# Substitutions in an antibody Fv against an Arabidopsis lipid transfer protein

How does an antibody cover a surface where greasy side chains lie among charged and polar ones? Burying hydrocarbon is favorable, but polar groups stripped of water need new partners. That is the problem posed by the helices and loops of our target, non-specific lipid transfer protein GPI-anchored 29 from Arabidopsis thaliana.

Target: ASDCDTLVITLFPCLPFISIGGTADTPTASCCSSLKNILDTKPICLCEGLKKAPLGIKLNVTKSATLPVACKLNAPPVSACDSLPPASPPTANGQAPVWGSGWAPAPSPS

Starting design: VH: EVTLKESGPALVKPTQTLTLTCTFSGFSLSVYKVAVGWIRQPPGKALEWLANISYRGIKYYNPSLKNRLTISKDTSKNQVVLTMTNMDPVDTATYYCARLRYRILDVWGQGTMVTVSS VL: DIQMTQSPSSLSASVGDRVTITCLASEDIHMALAWYQQKPGKAPKLLIYAAIYLYSGVPSRFSGSGSGTDYTLTISSLQPEDFATYYCQQVYTSSTTFGGGTKVEIK

Predicted structure:
Amino acid sequence: ASDCDTLVITLFPCLPFISIGGTADTPTASCCSSLKNILDTKPICLCEGLKKAPLGIKLNVTKSATLPVACKLNAPPVSACDSLPPASPPTANGQAPVWGSGWAPAPSPS
Amino acid sequence: EVTLKESGPALVKPTQTLTLTCTFSGFSLSVYKVAVGWIRQPPGKALEWLANISYRGIKYYNPSLKNRLTISKDTSKNQVVLTMTNMDPVDTATYYCARLRYRILDVWGQGTMVTVSS
Amino acid sequence: DIQMTQSPSSLSASVGDRVTITCLASEDIHMALAWYQQKPGKAPKLLIYAAIYLYSGVPSRFSGSGSGTDYTLTISSLQPEDFATYYCQQVYTSSTTFGGGTKVEIK
């Protein structure tokens, strides 16, 4: 079973950077530390946290997509989350897959 | 519009088991899994969290009460059920259910008062 | 468990006043904080989530701020309908906790 809500809540410090109307030009250290932890433990939860509008917050698609780079972390493109079938890997094509729970971890950071 | 309503006994004797039901309108548990929490408030006192059930069915309990609490859901009836064993007069409170999104309680029921006394 | 210390426990203010309520967490809760309003005899209602975001339908005179362990709810111009008790809640851990509440009375 997934505990993505637990991990996604740790991304709340990222909201000033990734939300529409957010006031931050860069993510905080707390945001980036939480992002690293998700990537190291259950990277599929990142798709839920970066693509959904929690509690009606609208996310800036561009800033959400660049969050790993802004934190100096390597992850698959966030656009890969939109085309994920429930168990398929994210790297197959140009579709924006959703990171499923049976999905292999993102390619290793480079 | 999503609404939640608590039902259960108003009076419970010490040592008995309390069973509370949260009934939902405005969405379906059978189509969409719903995250729900239970909270209580003794008269004149602060809110106290009891238990959550996630939309995937993962259950979380207040550690100080975990041996006494069971949360479950019945999607066919659009209901979430909380049981609390070995009731004591200190458990007298208003009991609320609420919808969770990321553990935040965005829609609350009206609450039901439960008195525990001989 | 993360303890939430809310202050003041009560206050009185006049219509039009700026009111500030604080909530201190015993450890960093990473902005995983909600504010609720509860009127006498009623269930709480969500005001603020993720420390700073206004829930749908909540008047813009309410705002939240803070990070780390220190969080604040502000009512910029108190109205008669704002008479209520206010609670904070940390949701950072699965064992969530509420503050003790702040009762706001209107003169």

All structures and binding outcomes here are computed, and none has been measured. H: and L: mark the binder's heavy and light chains, target residues have no prefix, and numbering is sequential along each chain. Each variant is made from and compared with the working design, the best so far.

Design 1. Does L:Y49V/L:A50E outperform the starting design at binding? Result: No, it is predicted to do far worse. Originally L:Tyr49 hydrogen-bonds to the Leu55 backbone and lies against Leu55 and Ile57, while L:Ala50 meets Phe12. The variant cannot be placed reliably, but losing the ring and putting a charge beside Phe12 are both plausible costs.

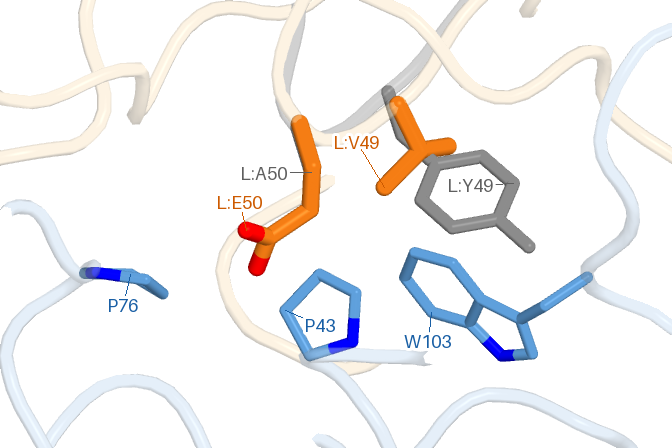
L:Y49V/L:A50E, with the old binder overlaid on the new pose, old side chains gray, new ones orange, and target Pro43, Pro76 and Trp103 blue. In every panel, a dashed line is a polar contact in that particular model; the text follows the consensus of the predictions, so the two can differ.

Design 2. Does H:Y102A/H:I104M weaken or strengthen the grip? Result: Neither, the predicted grip is essentially unchanged, so we keep the start. H:Ala102 retains Pro54 but gives up the tyrosine's contacts with Asp5, Val8 and Ile9. H:Met104 covers Phe12 and Leu55 as isoleucine does. New salt bridges, H:Arg56 to Asp3 and H:Arg103 to Asp5, may compensate.

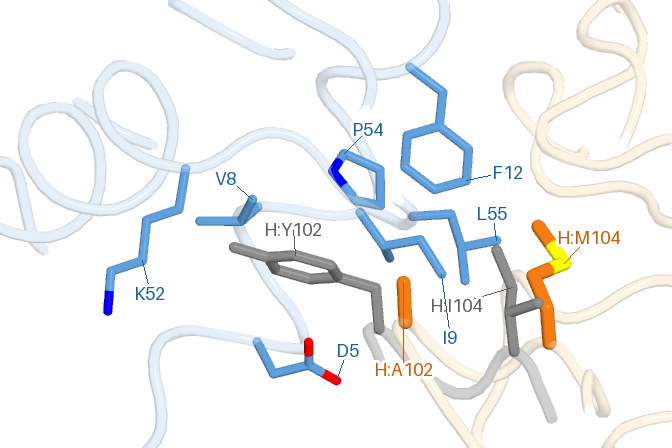
H:Y102A/H:I104M beside Val8, Ile9, Phe12, Pro54 and Leu55.

Design 3. Is it correct to say that H:R103G outperforms the working design? Result: No, its predicted binding is worse. H:Arg103 hydrogen-bonds to Thr6 and rests on Ile9, and without it the pose is uncertain. Glycine offers that helix no side chain and may also loosen CDR-H3.

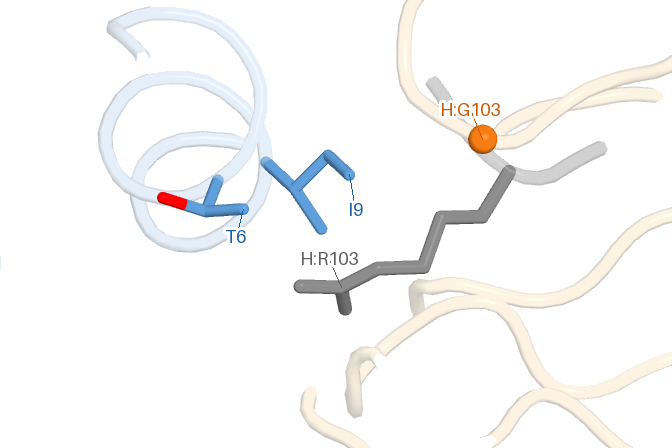
H:R103G beside Thr6 and Ile9.

Design 4. Is the interaction likely to be reinforced by H:R101D/L:Y92F? Result: Yes, a large gain is predicted, and this becomes the working design. In CDR-H3, H:Asp101 keeps arginine's Leu55 contact, adding a salt bridge to Lys52 and a hydrogen bond to the Leu55 backbone. In CDR-L3, L:Phe92 settles against Thr10, which tyrosine only grazes. Pairing opposite charges is an appealing explanation, though neither substitution is tested alone.

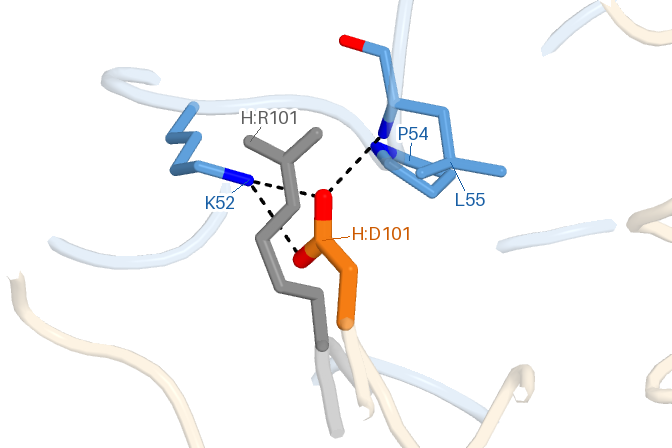
H:R101D beside Lys52, Pro54 and Leu55.

Design 5. Does H:Y102G outperform the working design? Result: No, it is predicted to underperform. The tyrosine spans Asp5, Val8, Ile9, Phe12, Ala53 and Pro54 and hydrogen-bonds to the Lys52 backbone, whereas glycine merely brushes Pro54. Since alanine is tolerated in Design 2, albeit in a different setting, added loop flexibility may matter alongside the missing ring.

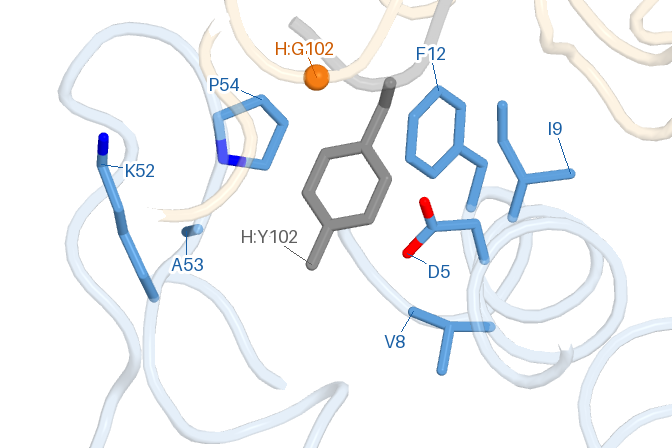
H:Y102G beside Val8, Ile9, Phe12, Lys52 and Pro54.

Design 6. Can you tell whether L:H30K weakens or strengthens the grip? Result: It strengthens the predicted grip and is carried forward. In the working design this CDR-L1 histidine touches only Pro13. Lysine preserves that contact and hydrogen-bonds to Ser33, Ser34 and the Ser30 backbone. Its long, flexible chain probably brings the amine within reach of this serine-rich helix.

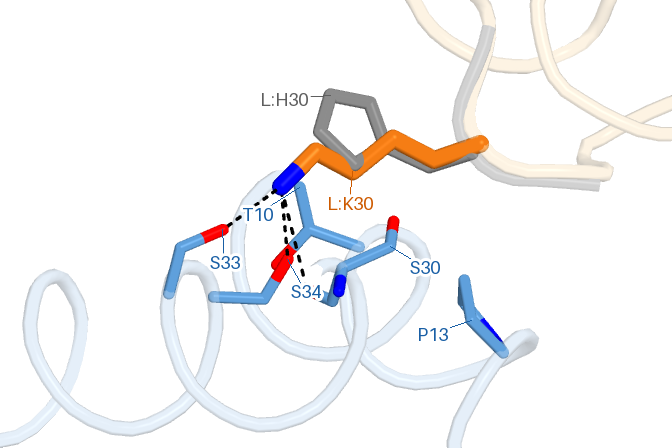
L:H30K beside Pro13, Ser30, Ser33 and Ser34.

Design 7. Can we say that H:K33F/H:S54N outperforms the working design? Result: Yes, slightly, by prediction, and both substitutions are kept. H:Lys33 has no steady partner, but H:Phe33 lies against Asp5, Val8, Glu48 and Gly49. H:Asn54 hydrogen-bonds to Asp3 and Asp5, where serine scarcely reaches Asp3. The ring's packing, the amide's bonds or both could supply the small gain.

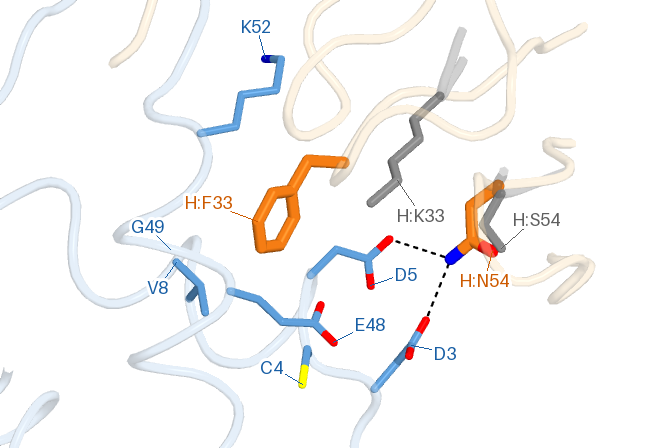
H:K33F/H:S54N beside Asp3, Asp5, Val8, Glu48 and Gly49, with the old binder overlaid on the new pose.

Design 8. Is H:Y102W/L:A32L likely to reinforce the interaction? Result: No, it is expected to undermine it severely. H:Trp102 reaches Leu11 but lacks tyrosine's hydrogen bond to the Lys52 backbone. L:Leu32 adds Ile9 to alanine's Phe12 contact. The pose shifts and H:Tyr55 loses its bond to Glu48, suggesting that the combined bulk fits poorly.

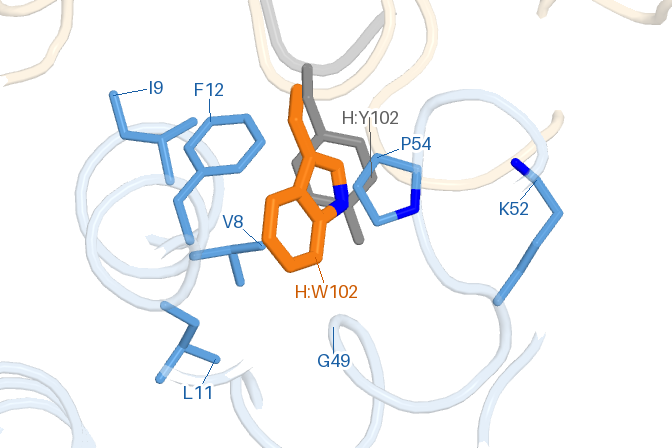
H:Y102W beside Val8, Ile9, Leu11, Phe12 and Lys52.

Design 9. Does H:D101R/L:K30H bind better than the working design? Result: No, it is predicted to bind far worse. H:Arg101 still touches Leu55 but forfeits the backbone hydrogen bond and the Lys52 salt bridge. L:His30 contacts Pro13 and Ser30 but misses Ser33 and Ser34. Design 6 suggests that histidine bears some of the cost, and the charge reversal plausibly adds to it.

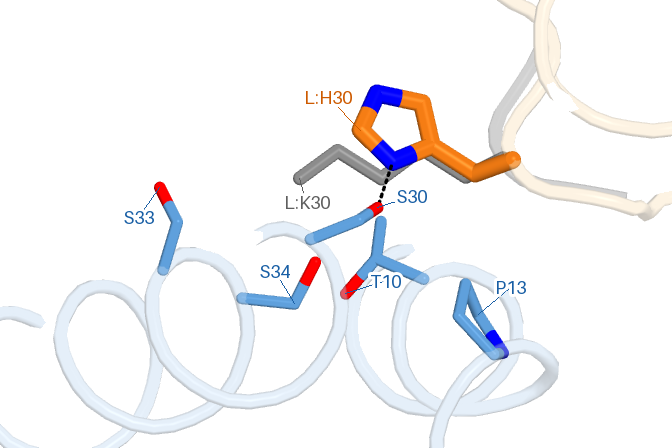
L:K30H beside Pro13, Ser30, Ser33 and Ser34.

Design 10. Would H:Y55R/H:D101I loosen or tighten the grip? Result: It greatly loosens the modelled grip. H:Arg55 loses tyrosine's hydrogen bond to Glu48 and only skims Ser88. H:Ile101 stays against Leu55, but a hydrocarbon side chain can neither bond to its backbone nor pair with Lys52. Either loss of polar partners could contribute.

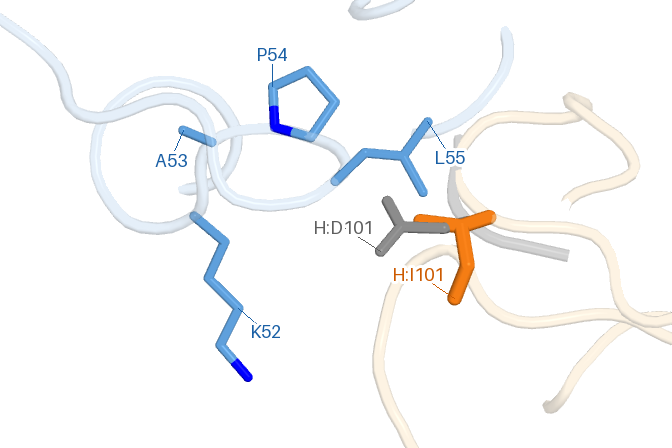
H:D101I beside Lys52, Ala53, Pro54 and Leu55.

Design 11. Is it fair to say that H:Y102L/L:M31I outperforms the working design? Result: No, computed binding is worse. H:Leu102 retains Val8, Ile9, Phe12 and Pro54 but has no hydroxyl for the Lys52 backbone. L:Ile31 adds Phe12 to methionine's Pro13 contact, while neighboring L:Lys30 loses its Ser30 backbone bond. Nonpolar contact apparently fails to repay these losses.

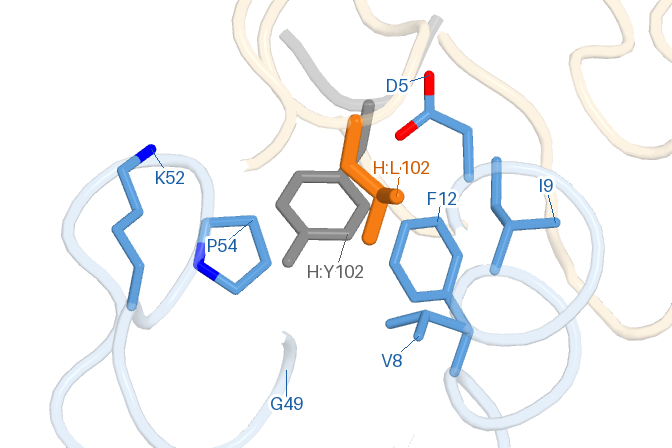
H:Y102L beside Val8, Ile9, Phe12, Lys52 and Pro54.

Design 12. Should we expect H:F33I/L:A32M to reinforce the interaction? Result: No, it is predicted to weaken it. H:Ile33 keeps Asp5, Val8 and Glu48 but lacks the ring's contact with Gly49. L:Met32 meets Ile9 and Thr10 instead of Phe12, and H:Tyr102 loses Ile9. Poorer coverage by isoleucine or crowding by methionine may be responsible.

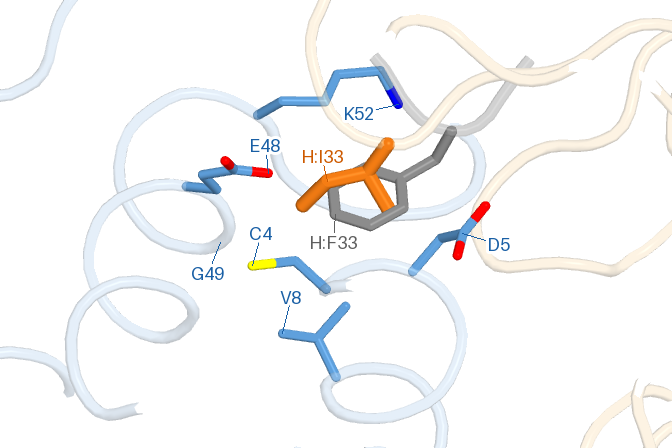
H:F33I beside Asp5, Val8, Glu48 and Gly49.

Design 13. Does L:Y53D/L:V91K outperform the working design? Result: No, predicted binding falls sharply. L:Tyr53 covers Leu15 and Ile57, whereas aspartate hardly reaches Leu15. L:Lys91, like valine, makes only glancing contact with Ile9 and Phe12. Both new charges sit near hydrophobic target residues, so shedding water probably compounds the cost of lost packing.

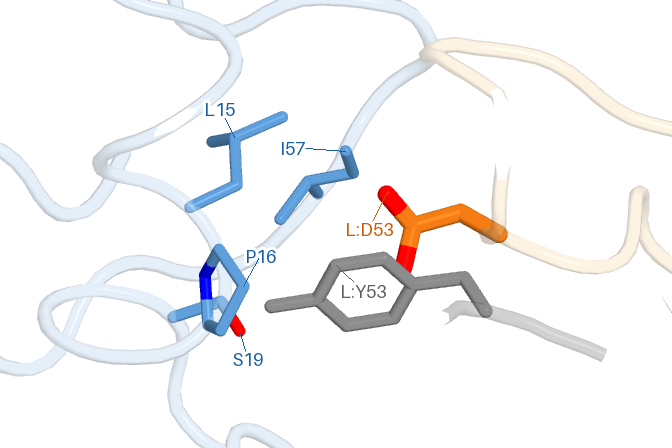
L:Y53D beside Leu15, Pro16, Ser19 and Ile57.

Design 14. Does H:R103H weaken or strengthen the hold? Result: Neither, the predicted hold is about the same, and arginine stays. Histidine replaces the Asp5 salt bridge with a hydrogen bond, loses Thr6 and remains against Ile9. The salt bridge therefore seems dispensable when another side chain covers this helix.

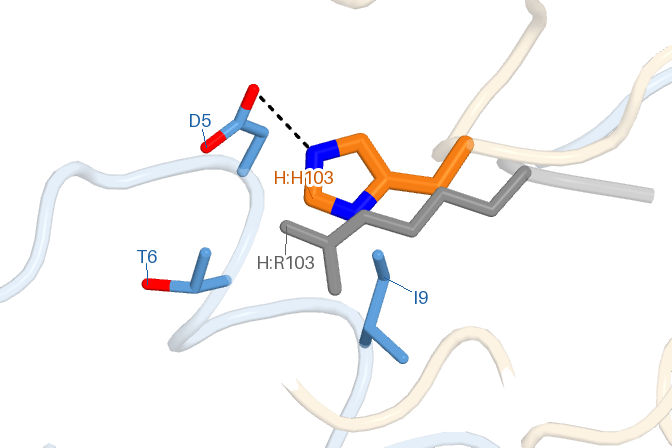
H:R103H beside Asp5, Thr6 and Ile9.

Design 15. Is it correct that H:I58R/H:R103K outperforms the working design? Result: No, predicted binding is on par, and neither is kept. H:Arg58 adds a salt bridge to isoleucine's contact with Asp3. H:Lys103 keeps the Thr6 hydrogen bond and Ile9 contact but touches Asp5 without a salt bridge. The changes may cancel, or each may matter little.

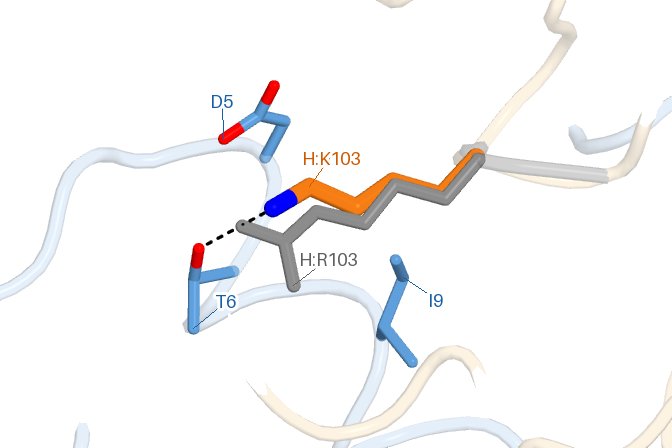
H:R103K beside Asp5, Thr6 and Ile9, with the old binder overlaid on the new pose.

Design 16. Is the interaction likely to be reinforced by H:R103Y/L:Y53W? Result: No, it is predicted to stay much as it is, and the working design stands. H:Tyr103 lies along Asp5, Thr6 and Ile9 without arginine's polar bonds. L:Trp53 preserves the Leu15 and Ile57 contacts and adds Ser19. Aromatic packing appears adequate at both positions.

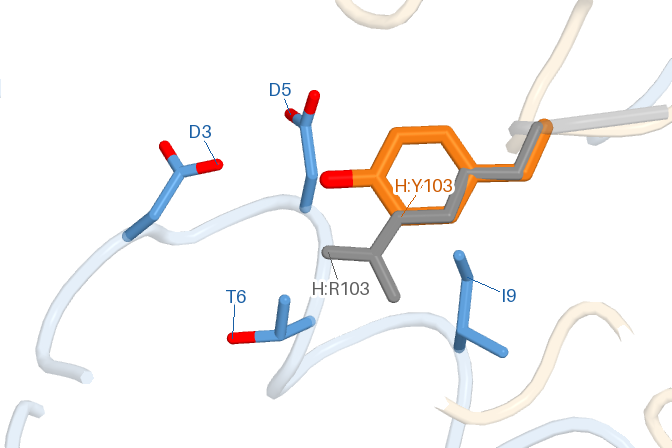
H:R103Y beside Asp3, Asp5, Thr6 and Ile9.

The best of the series is Design 7, carrying H:K33F/H:S54N/H:R101D/L:H30K/L:Y92F. Its interface is modelled with confidence, and it is predicted to bind far better than the start.

Final design: VH: EVTLKESGPALVKPTQTLTLTCTFSGFSLSVYFVAVGWIRQPPGKALEWLANINYRGIKYYNPSLKNRLTISKDTSKNQVVLTMTNMDPVDTATYYCARLDYRILDVWGQGTMVTVSS VL: DIQMTQSPSSLSASVGDRVTITCLASEDIKMALAWYQQKPGKAPKLLIYAAIYLYSGVPSRFSGSGSGTDYTLTISSLQPEDFATYYCQQVFTSSTTFGGGTKVEIK

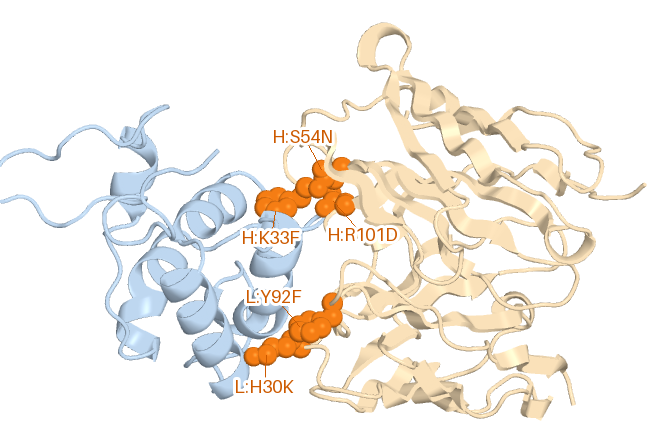
The final complex, with the target pale blue, the binder pale orange and side chains that differ from the start as orange spheres.

So what does this target want? The predictions favor nonpolar cover over Val8, Ile9, Phe12, Leu15, Leu55 and Ile57, supplied by H:Tyr102, H:Ile104, L:Tyr49 and an aromatic ring at L:53, with small residues at L:32 and L:50. Nothing tried at H:102 beats tyrosine, although alanine paired with H:Met104 matches it in the starting design. H:103 accepts varied side chains that reach Ile9.

Around that core, they favor matched polar partners: aspartate at H:101 for Lys52, lysine at L:30 for the serines, and hydrogen-bond donors at H:54 and H:55 that reach Asp3, Asp5 and Glu48. Phenylalanines at H:33 and L:92 add packing. Among the retained substitutions, only L:H30K shows its benefit alone.

The predictions argue against glycine at H:102 or H:103 and, on the evidence of paired substitutions, against replacing H:Asp101, enlarging H:102 and L:32 together, or placing charges beside the hydrophobic patch.